A minibinder against a Nocardioides DUF2630 family protein

Target, the DUF2630 family protein from Nocardioides: MTWSETKRRWHIMREIEDLFVADPTATLPWNDELAELFGDRDHLVTALRYRWQLTRQAQLDTDSPEPAWDEQRVRVEKRTQTMLRILDRAATEEQGGHRAVA

Starting binder: SGAYKKLLARLGEAIVIIIDYIASLAADKPTKELSSFQARFNAHLSRYYNLKDRIERADPEERAKLVVQLQELAKKNAKLTDELHEYVAAN

Here is the predicted structure of the unmutated complex.
């Protein structure tokens, strides 16, 4: 995968994250550009899950001396689990509905 | 709000993008050098989140000191990114 493709994939995954933050009931977007970049919906779902687990791990590995560090850990875990639940719901709706239409 | 918020957004994005890039390179051809780059950029990402959390809690005087540290991290990250691209071009 090229550097340009990697940057474009990341920008799209950020847009999907922002979409789900703004509307937890949103459907997972899909179009010809996404198919070109990710291959299929399952690969897009896998990429999103990987990205959120990567950023979670980095945030949990911080060496913070502050007393509120445990609160940060709780917030990071809660946010990550919330995003993963939204993604799992969106992916399940796609499997049940849109696959039969194609 | 100020210039530091744009730096936070840009730097976080740059580090995550380069980590994803390295993962794709390592999936195709794993090397010891790519593993080393992964570890070093993950350290930058951890440092970034530590600074971000502290900046968001700081009063203006402490925030100014932390923003200097964020700027230094950005410089280190840009240099390491150049090293990675040189490695990729050579291999």
């Amino acid at each position: 995968m090229t550097w340009s493709e990697t940057k474009r994939r990341w920008h799209i995954m950020r847009e999907i994250e922002d979409l789900f933050v703004a509307d937890p009931t949103a459907t997972l977007p899909w179009n010809d550009e996404l198919a070109e970049l990710f291959g299929d919906r399952d690969h897009l779902v896998t990429a999103l899950r990987y990205r959120w687990q990567l950023t979670r791990q980095a945030q949990l590995d911080t060496d913070s001396p502050e007393p509120a560090w445990d609160e940060q850990r709780v917030r990071v875990e809660k946010r990550t689990q919330t995003m993963l639940r939204i993604l799992d719901r969106a992916a399940t709706e796609e499997q049940g509905g849109h696959r039969a239409v194609a | 709000s100020g210039a530091y918020k744009k730096l936070l957004a840009r730097l976080g994005e740059a580090i995550v993008i380069i980590i994803d890039y390295i993962a794709s390179l390592a999936a195709d051809k794993p090397t010891k050098e790519l593993s080393s780059f992964q570890a070093r950029f993950n350290a930058h990402l951890s440092r970034y989140y530590n600074l971000k959390d502290r900046i968001e809690r700081a009063d203006p005087e402490e925030r100014a000191k932390l923003v200097v540290q964020l700027q230094e991290l950005a410089k280190k990250n840009a240099k390491l990114t150049d090293e990675l691209h040189e490695y990729v071009a050579a291999n």

Nothing was measured in the laboratory; all structures and effects on binding were computed.

1. The first design carried p.Tyr49Ser in binder helix 2, where tyrosine lay against target Ala58 and Gln59. The mutation was predicted to weaken binding, and the starting binder remained the incumbent. The complex could not be modelled reliably, though serine was plausibly too small to replace the ring.

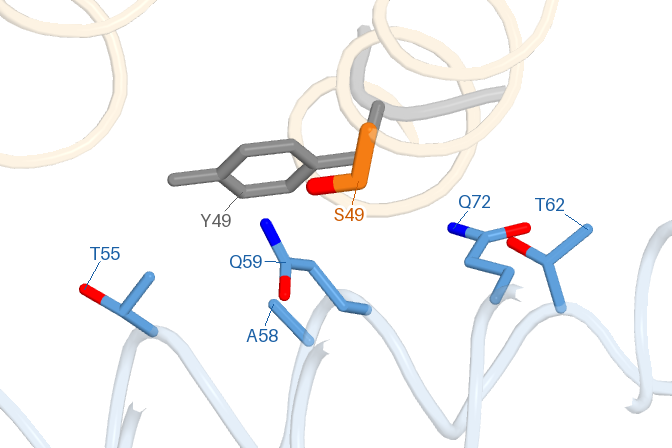
Binder p.Tyr49Ser, with the old side chain in gray, the new one in orange, and target residues including Ala58 and Gln59 in blue. Each close-up shows one of several predicted models, with close polar atoms joined by dashes; the text goes by what most predictions agree on, which may be fewer bonds.

2. In helix 3, p.His85Ile replaced a histidine that touched target Trp3. Weaker binding was predicted. With no dependable placement of the binder, the loss of a favorable contact between rings was only a possible explanation.

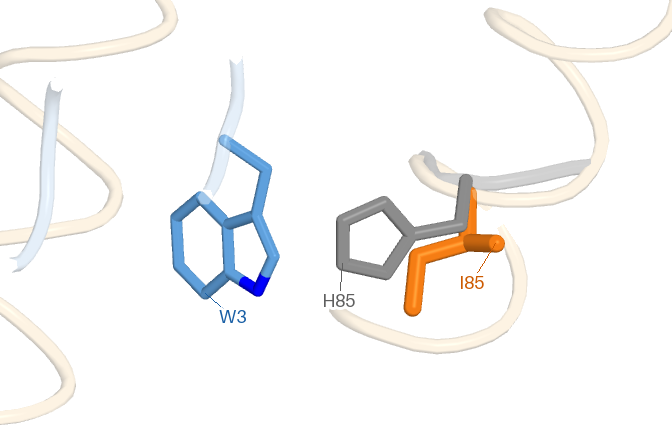
Binder p.His85Ile, overlaid on the incumbent's pose beside target Trp3.

3. The mutation p.Tyr49Ile put a branched hydrocarbon in place of the ring that met target Ala58 and Gln59. It was predicted to weaken binding. The binder's position was uncertain, but the result suggested that hydrophobicity alone was insufficient here.

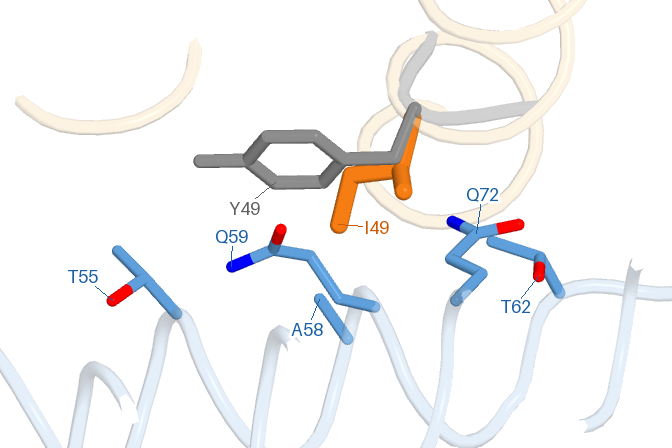
Binder p.Tyr49Ile, overlaid on the incumbent's pose near target Ala58 and Gln59.

4. In helix 1, p.Tyr21Gln exchanged a tyrosine resting on target Trp3 and Thr6. Predicted binding weakened. No trustworthy arrangement emerged, although a flexible, polar amide was probably a poor substitute for a broad aromatic face.

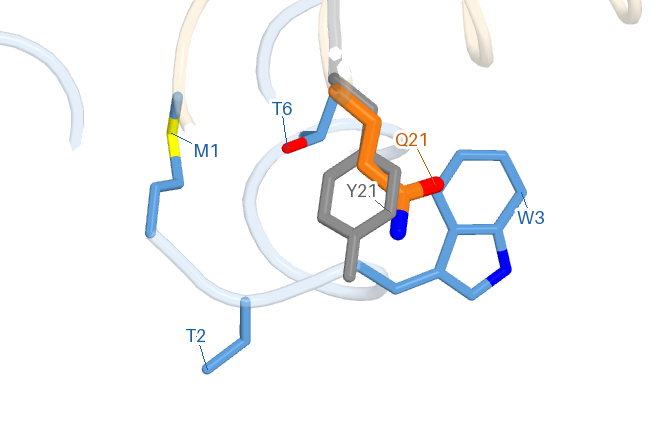
Binder p.Tyr21Gln, superimposed on the incumbent's pose near target Trp3 and Thr6.

5. With p.His85Phe, the histidine beside target Trp3 became a larger, nonpolar ring. This was predicted to weaken binding. The geometry remained unresolved, but aromaticity alone seemed inadequate, and histidine's size or polarity may have mattered.

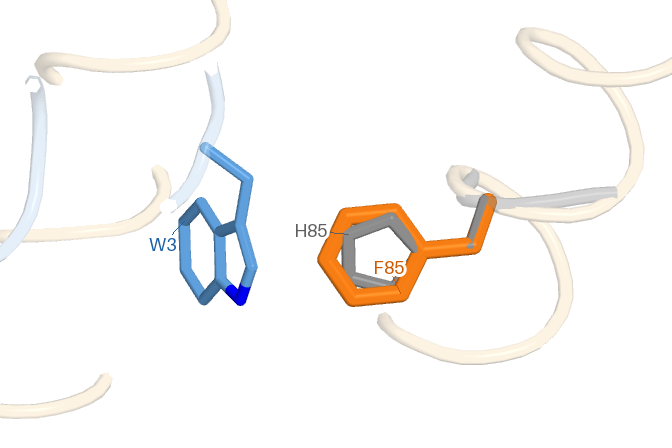
Binder p.His85Phe, superimposed on the incumbent's pose beside target Trp3.

6. In helix 2, p.Asp53Phe replaced an aspartate that touched target Gln72. The mutation was predicted to strengthen binding, and this design became the incumbent. Phe53 kept the Gln72 contact and reached target Trp69, which binder Asn50 now also touched. The phenyl ring probably covered this aromatic patch better than a short carboxylate could.

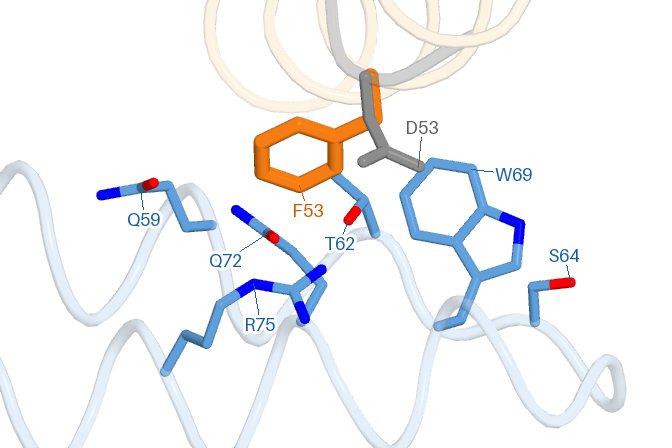
Binder p.Asp53Phe among target Gln59, Thr62, Trp69 and Gln72.

7. The helix 1 mutation p.Ile19Thr altered a side chain lying against target Leu54. Binding was predicted to be weaker than the incumbent's. Threonine still reached Leu54, but its smaller, more polar surface presumably matched the leucine less well.

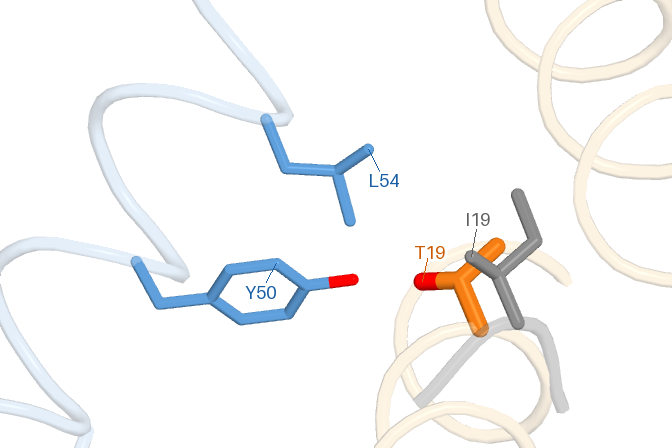
Binder p.Ile19Thr beside target Tyr50 and Leu54.

8. In helix 3, p.Ala74Ser changed an alanine that had no persistent contact with the target. Predicted binding was essentially unchanged, and alanine was retained. Serine also lacked a stable partner on the target, which probably explained the indifference.

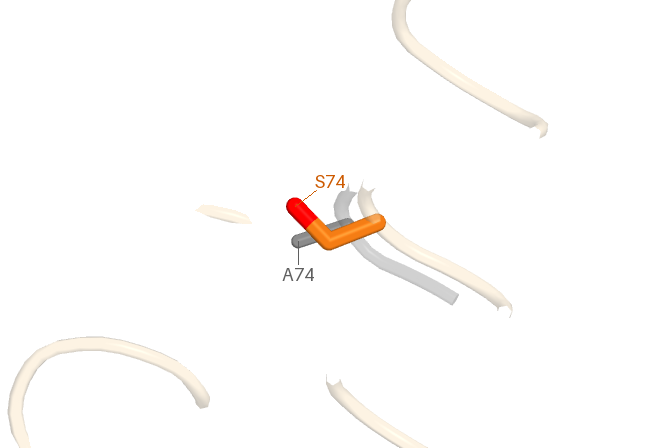
Binder p.Ala74Ser, with no target residue near enough to be drawn.

9. The mutation p.Phe53Ser removed the ring that met target Trp69 and Gln72. It was predicted to weaken binding, so phenylalanine stayed. Serine touched only Trp69, and binder Asn50 lost its own contact with that tryptophan. Like aspartate, serine seemed too small and polar for the patch.

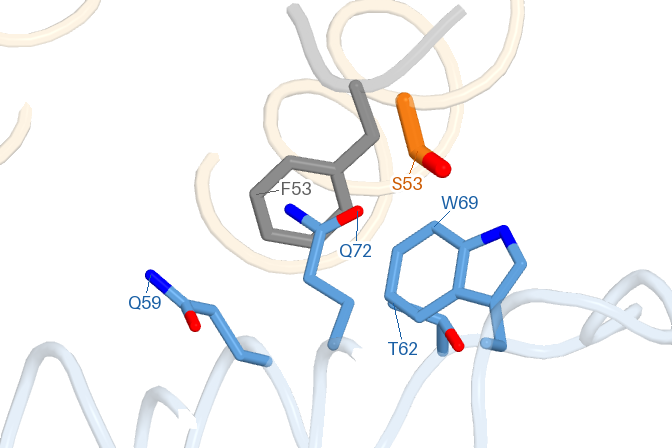
Binder p.Phe53Ser near target Trp69 and Gln72.

10. With p.Tyr21Val, a compact hydrophobic residue replaced the tyrosine on target Trp3 and Thr6. The prediction was for weaker binding. Valine preserved both contacts, but binder Ser24 no longer touched target Met1. Together with the glutamine design, this suggested that the large ring helped seat the target's amino-terminal end.

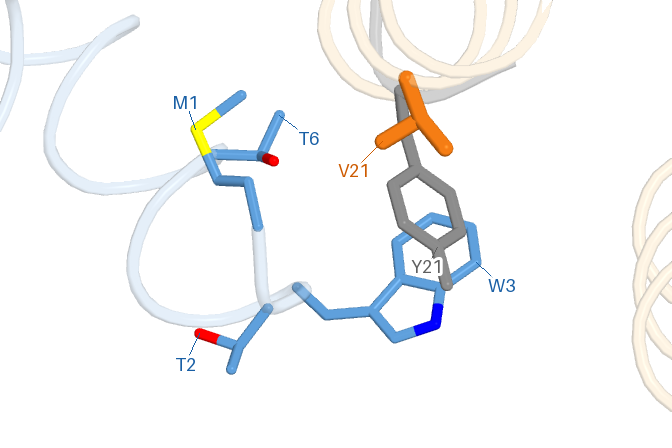
Binder p.Tyr21Val with target Met1, Thr2, Trp3 and Thr6.

11. In helix 1, p.Val16Glu introduced a charge where valine had rested on target Trp10. It was predicted to strengthen binding greatly and joined Phe53 in a new incumbent. Glu16 still lay against Trp10, while adding a hydrogen bond to it and a salt bridge to target Arg51. The gain probably arose because glutamate's methylene groups preserved the packing while its carboxylate satisfied two polar partners.

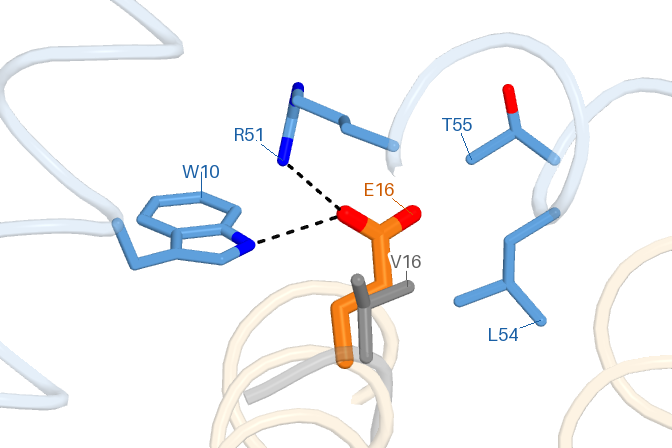
Binder p.Val16Glu among target Trp10, Arg51, Leu54 and Thr55.

12. The mutation p.Tyr49Met substituted a flexible chain for the ring on target Ala58 and Gln59. Predicted binding weakened relative to the incumbent. Methionine reached Gln59 but lost Ala58, apparently covering only part of tyrosine's footprint.

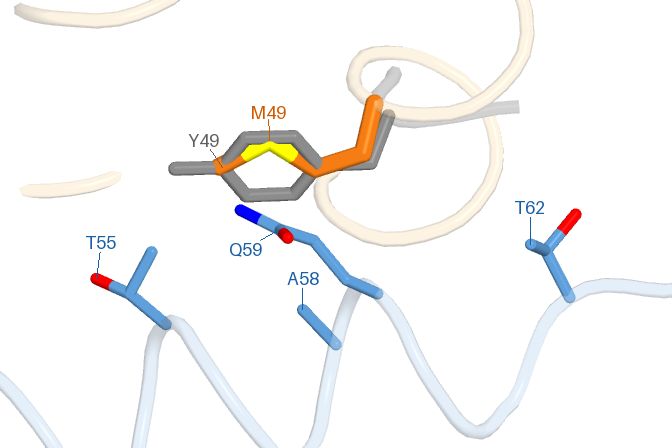
Binder p.Tyr49Met near target Thr55, Ala58, Gln59 and Thr62.

13. In p.Tyr49Leu, the same tyrosine spanning target Ala58 and Gln59 became leucine. This was predicted to weaken binding. Leucine kept only Ala58, although binder Ser46 gained a hydrogen bond to that alanine's backbone and another, through its own backbone, to target Thr62. These bonds apparently did not compensate for the missing ring.

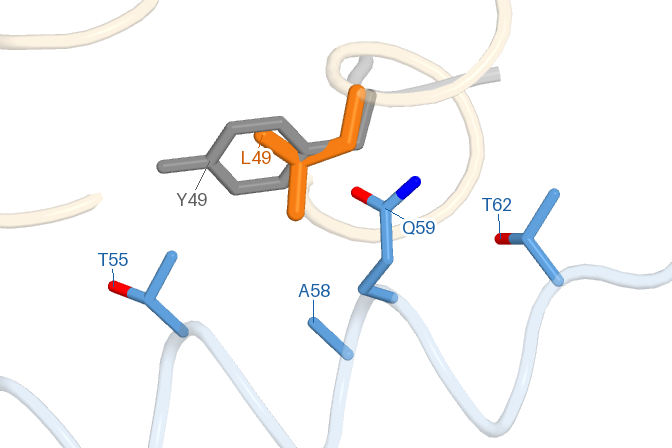
Binder p.Tyr49Leu near target Thr55, Ala58, Gln59 and Thr62.

14. In helix 1, p.Glu13Val replaced a glutamate that lay on target Trp10 and hydrogen-bonded to target His11. Weaker binding was predicted. Valine maintained the Trp10 contact but could not form the hydrogen bond, the likely source of the penalty.

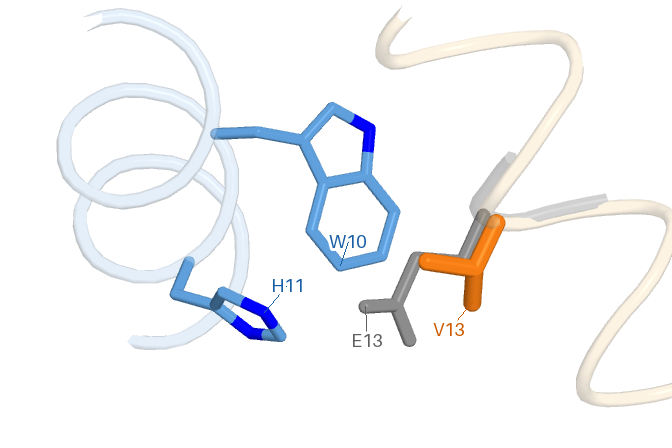
Binder p.Glu13Val beside target Trp10 and His11.

15. The mutation p.Ile19Leu exchanged the isoleucine against target Leu54 for its isomer. It was predicted to weaken binding severely. Leucine still touched Leu54, so the contacts did not explain the loss. Isoleucine's particular shape may have mattered, since threonine, which shares its branching at the beta carbon, had also fallen short but less sharply.

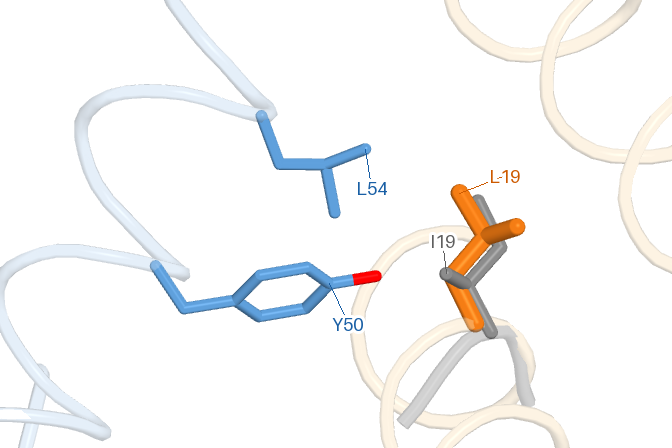
Binder p.Ile19Leu beside target Tyr50 and Leu54.

16. Further along helix 1, p.Ala23Tyr enlarged a residue with no lasting target contact. Predicted binding stayed about the same, and the incumbent stood. Tyrosine reached target Tyr50, but the added contact seemed to offer little net benefit.

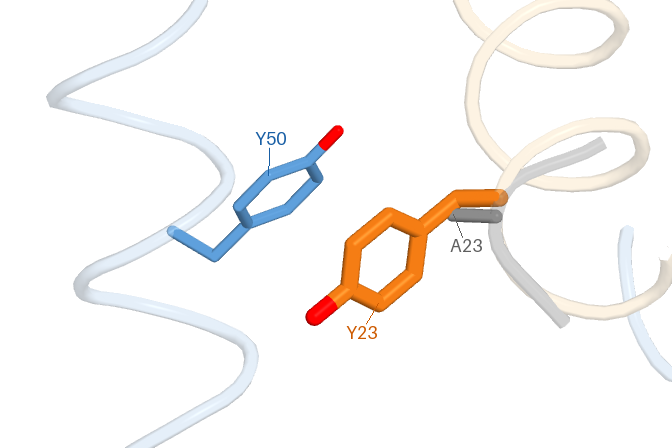
Binder p.Ala23Tyr beside target Tyr50.

17. Also in helix 1, p.Asp20Leu replaced an aspartate that only grazed target Thr6, Trp10, Met13 and Tyr50. The mutation was predicted to strengthen binding, and the design became the incumbent. Leucine settled against Trp10 and Tyr50. A hydrocarbon probably suited these rings better than a carboxylate, which is costly to withdraw from water.

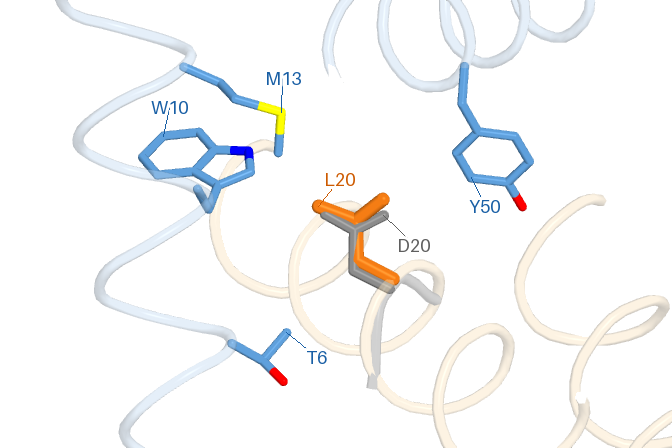
Binder p.Asp20Leu among target Thr6, Trp10, Met13 and Tyr50.

18. In helix 2, p.Arg57Val removed a positive charge lying near the like charge of target Arg75. Little change in binding was predicted, and arginine was kept. Valine made no consistent target contact. Any repulsion between the arginines may have been mild, or its relief offset by another cost.

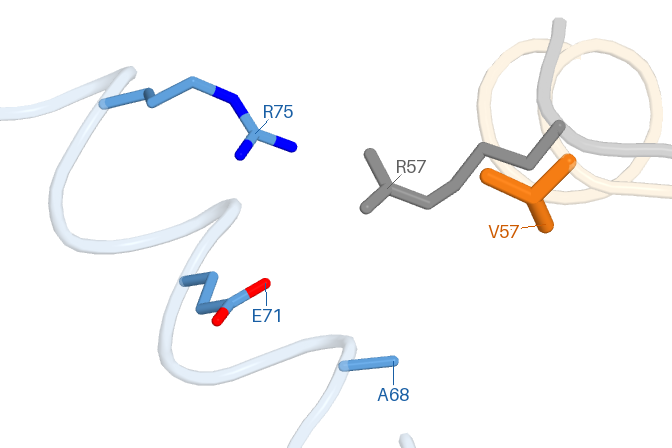
Binder p.Arg57Val near target Ala68, Glu71 and Arg75.

The best design overall was design 17, which combined p.Val16Glu, p.Asp20Leu and p.Asp53Phe and was predicted to bind far more strongly than the starting binder. Its interface was modelled with confidence.

Final binder: SGAYKKLLARLGEAIEIIILYIASLAADKPTKELSSFQARFNAHLSRYYNLKFRIERADPEERAKLVVQLQELAKKNAKLTDELHEYVAAN

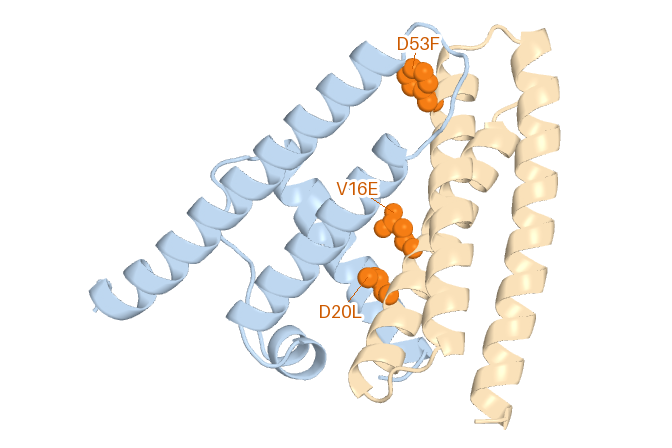
The final complex, with the target in pale blue, the binder in pale orange, and the mutated side chains Glu16, Leu20 and Phe53 as orange spheres.

The predictions favored a binder whose first helix surrounded target Trp10 with both polar and nonpolar partners. Glutamate suited position 16, where it engaged target Trp10 and Arg51, and position 13, where it bonded to target His11. Leucine suited position 20, against target Trp10 and Tyr50, while position 19 preferred isoleucine against target Leu54. Around target Trp3, binder Tyr21 and the helix 3 residue His85 outperformed every replacement tried. Binder Ile17 and Ile18 also touched that tryptophan but were never varied.

On helix 2, the predictions favored broad aromatic side chains: tyrosine at 49 across target Ala58 and Gln59, and phenylalanine at 53 against target Trp69 and Gln72. They disfavored the nonaromatic residues tried at binder positions 21, 49 and 53, valine at 13 or 16, aspartate at 20, and even the conservative leucine at 19. The mutations tried at 23, 57 and 74 made little difference. Overall, predicted binding benefited from acidic residues where they had specific polar partners, and from well-fitted rings or hydrocarbons on the target's nonpolar surfaces.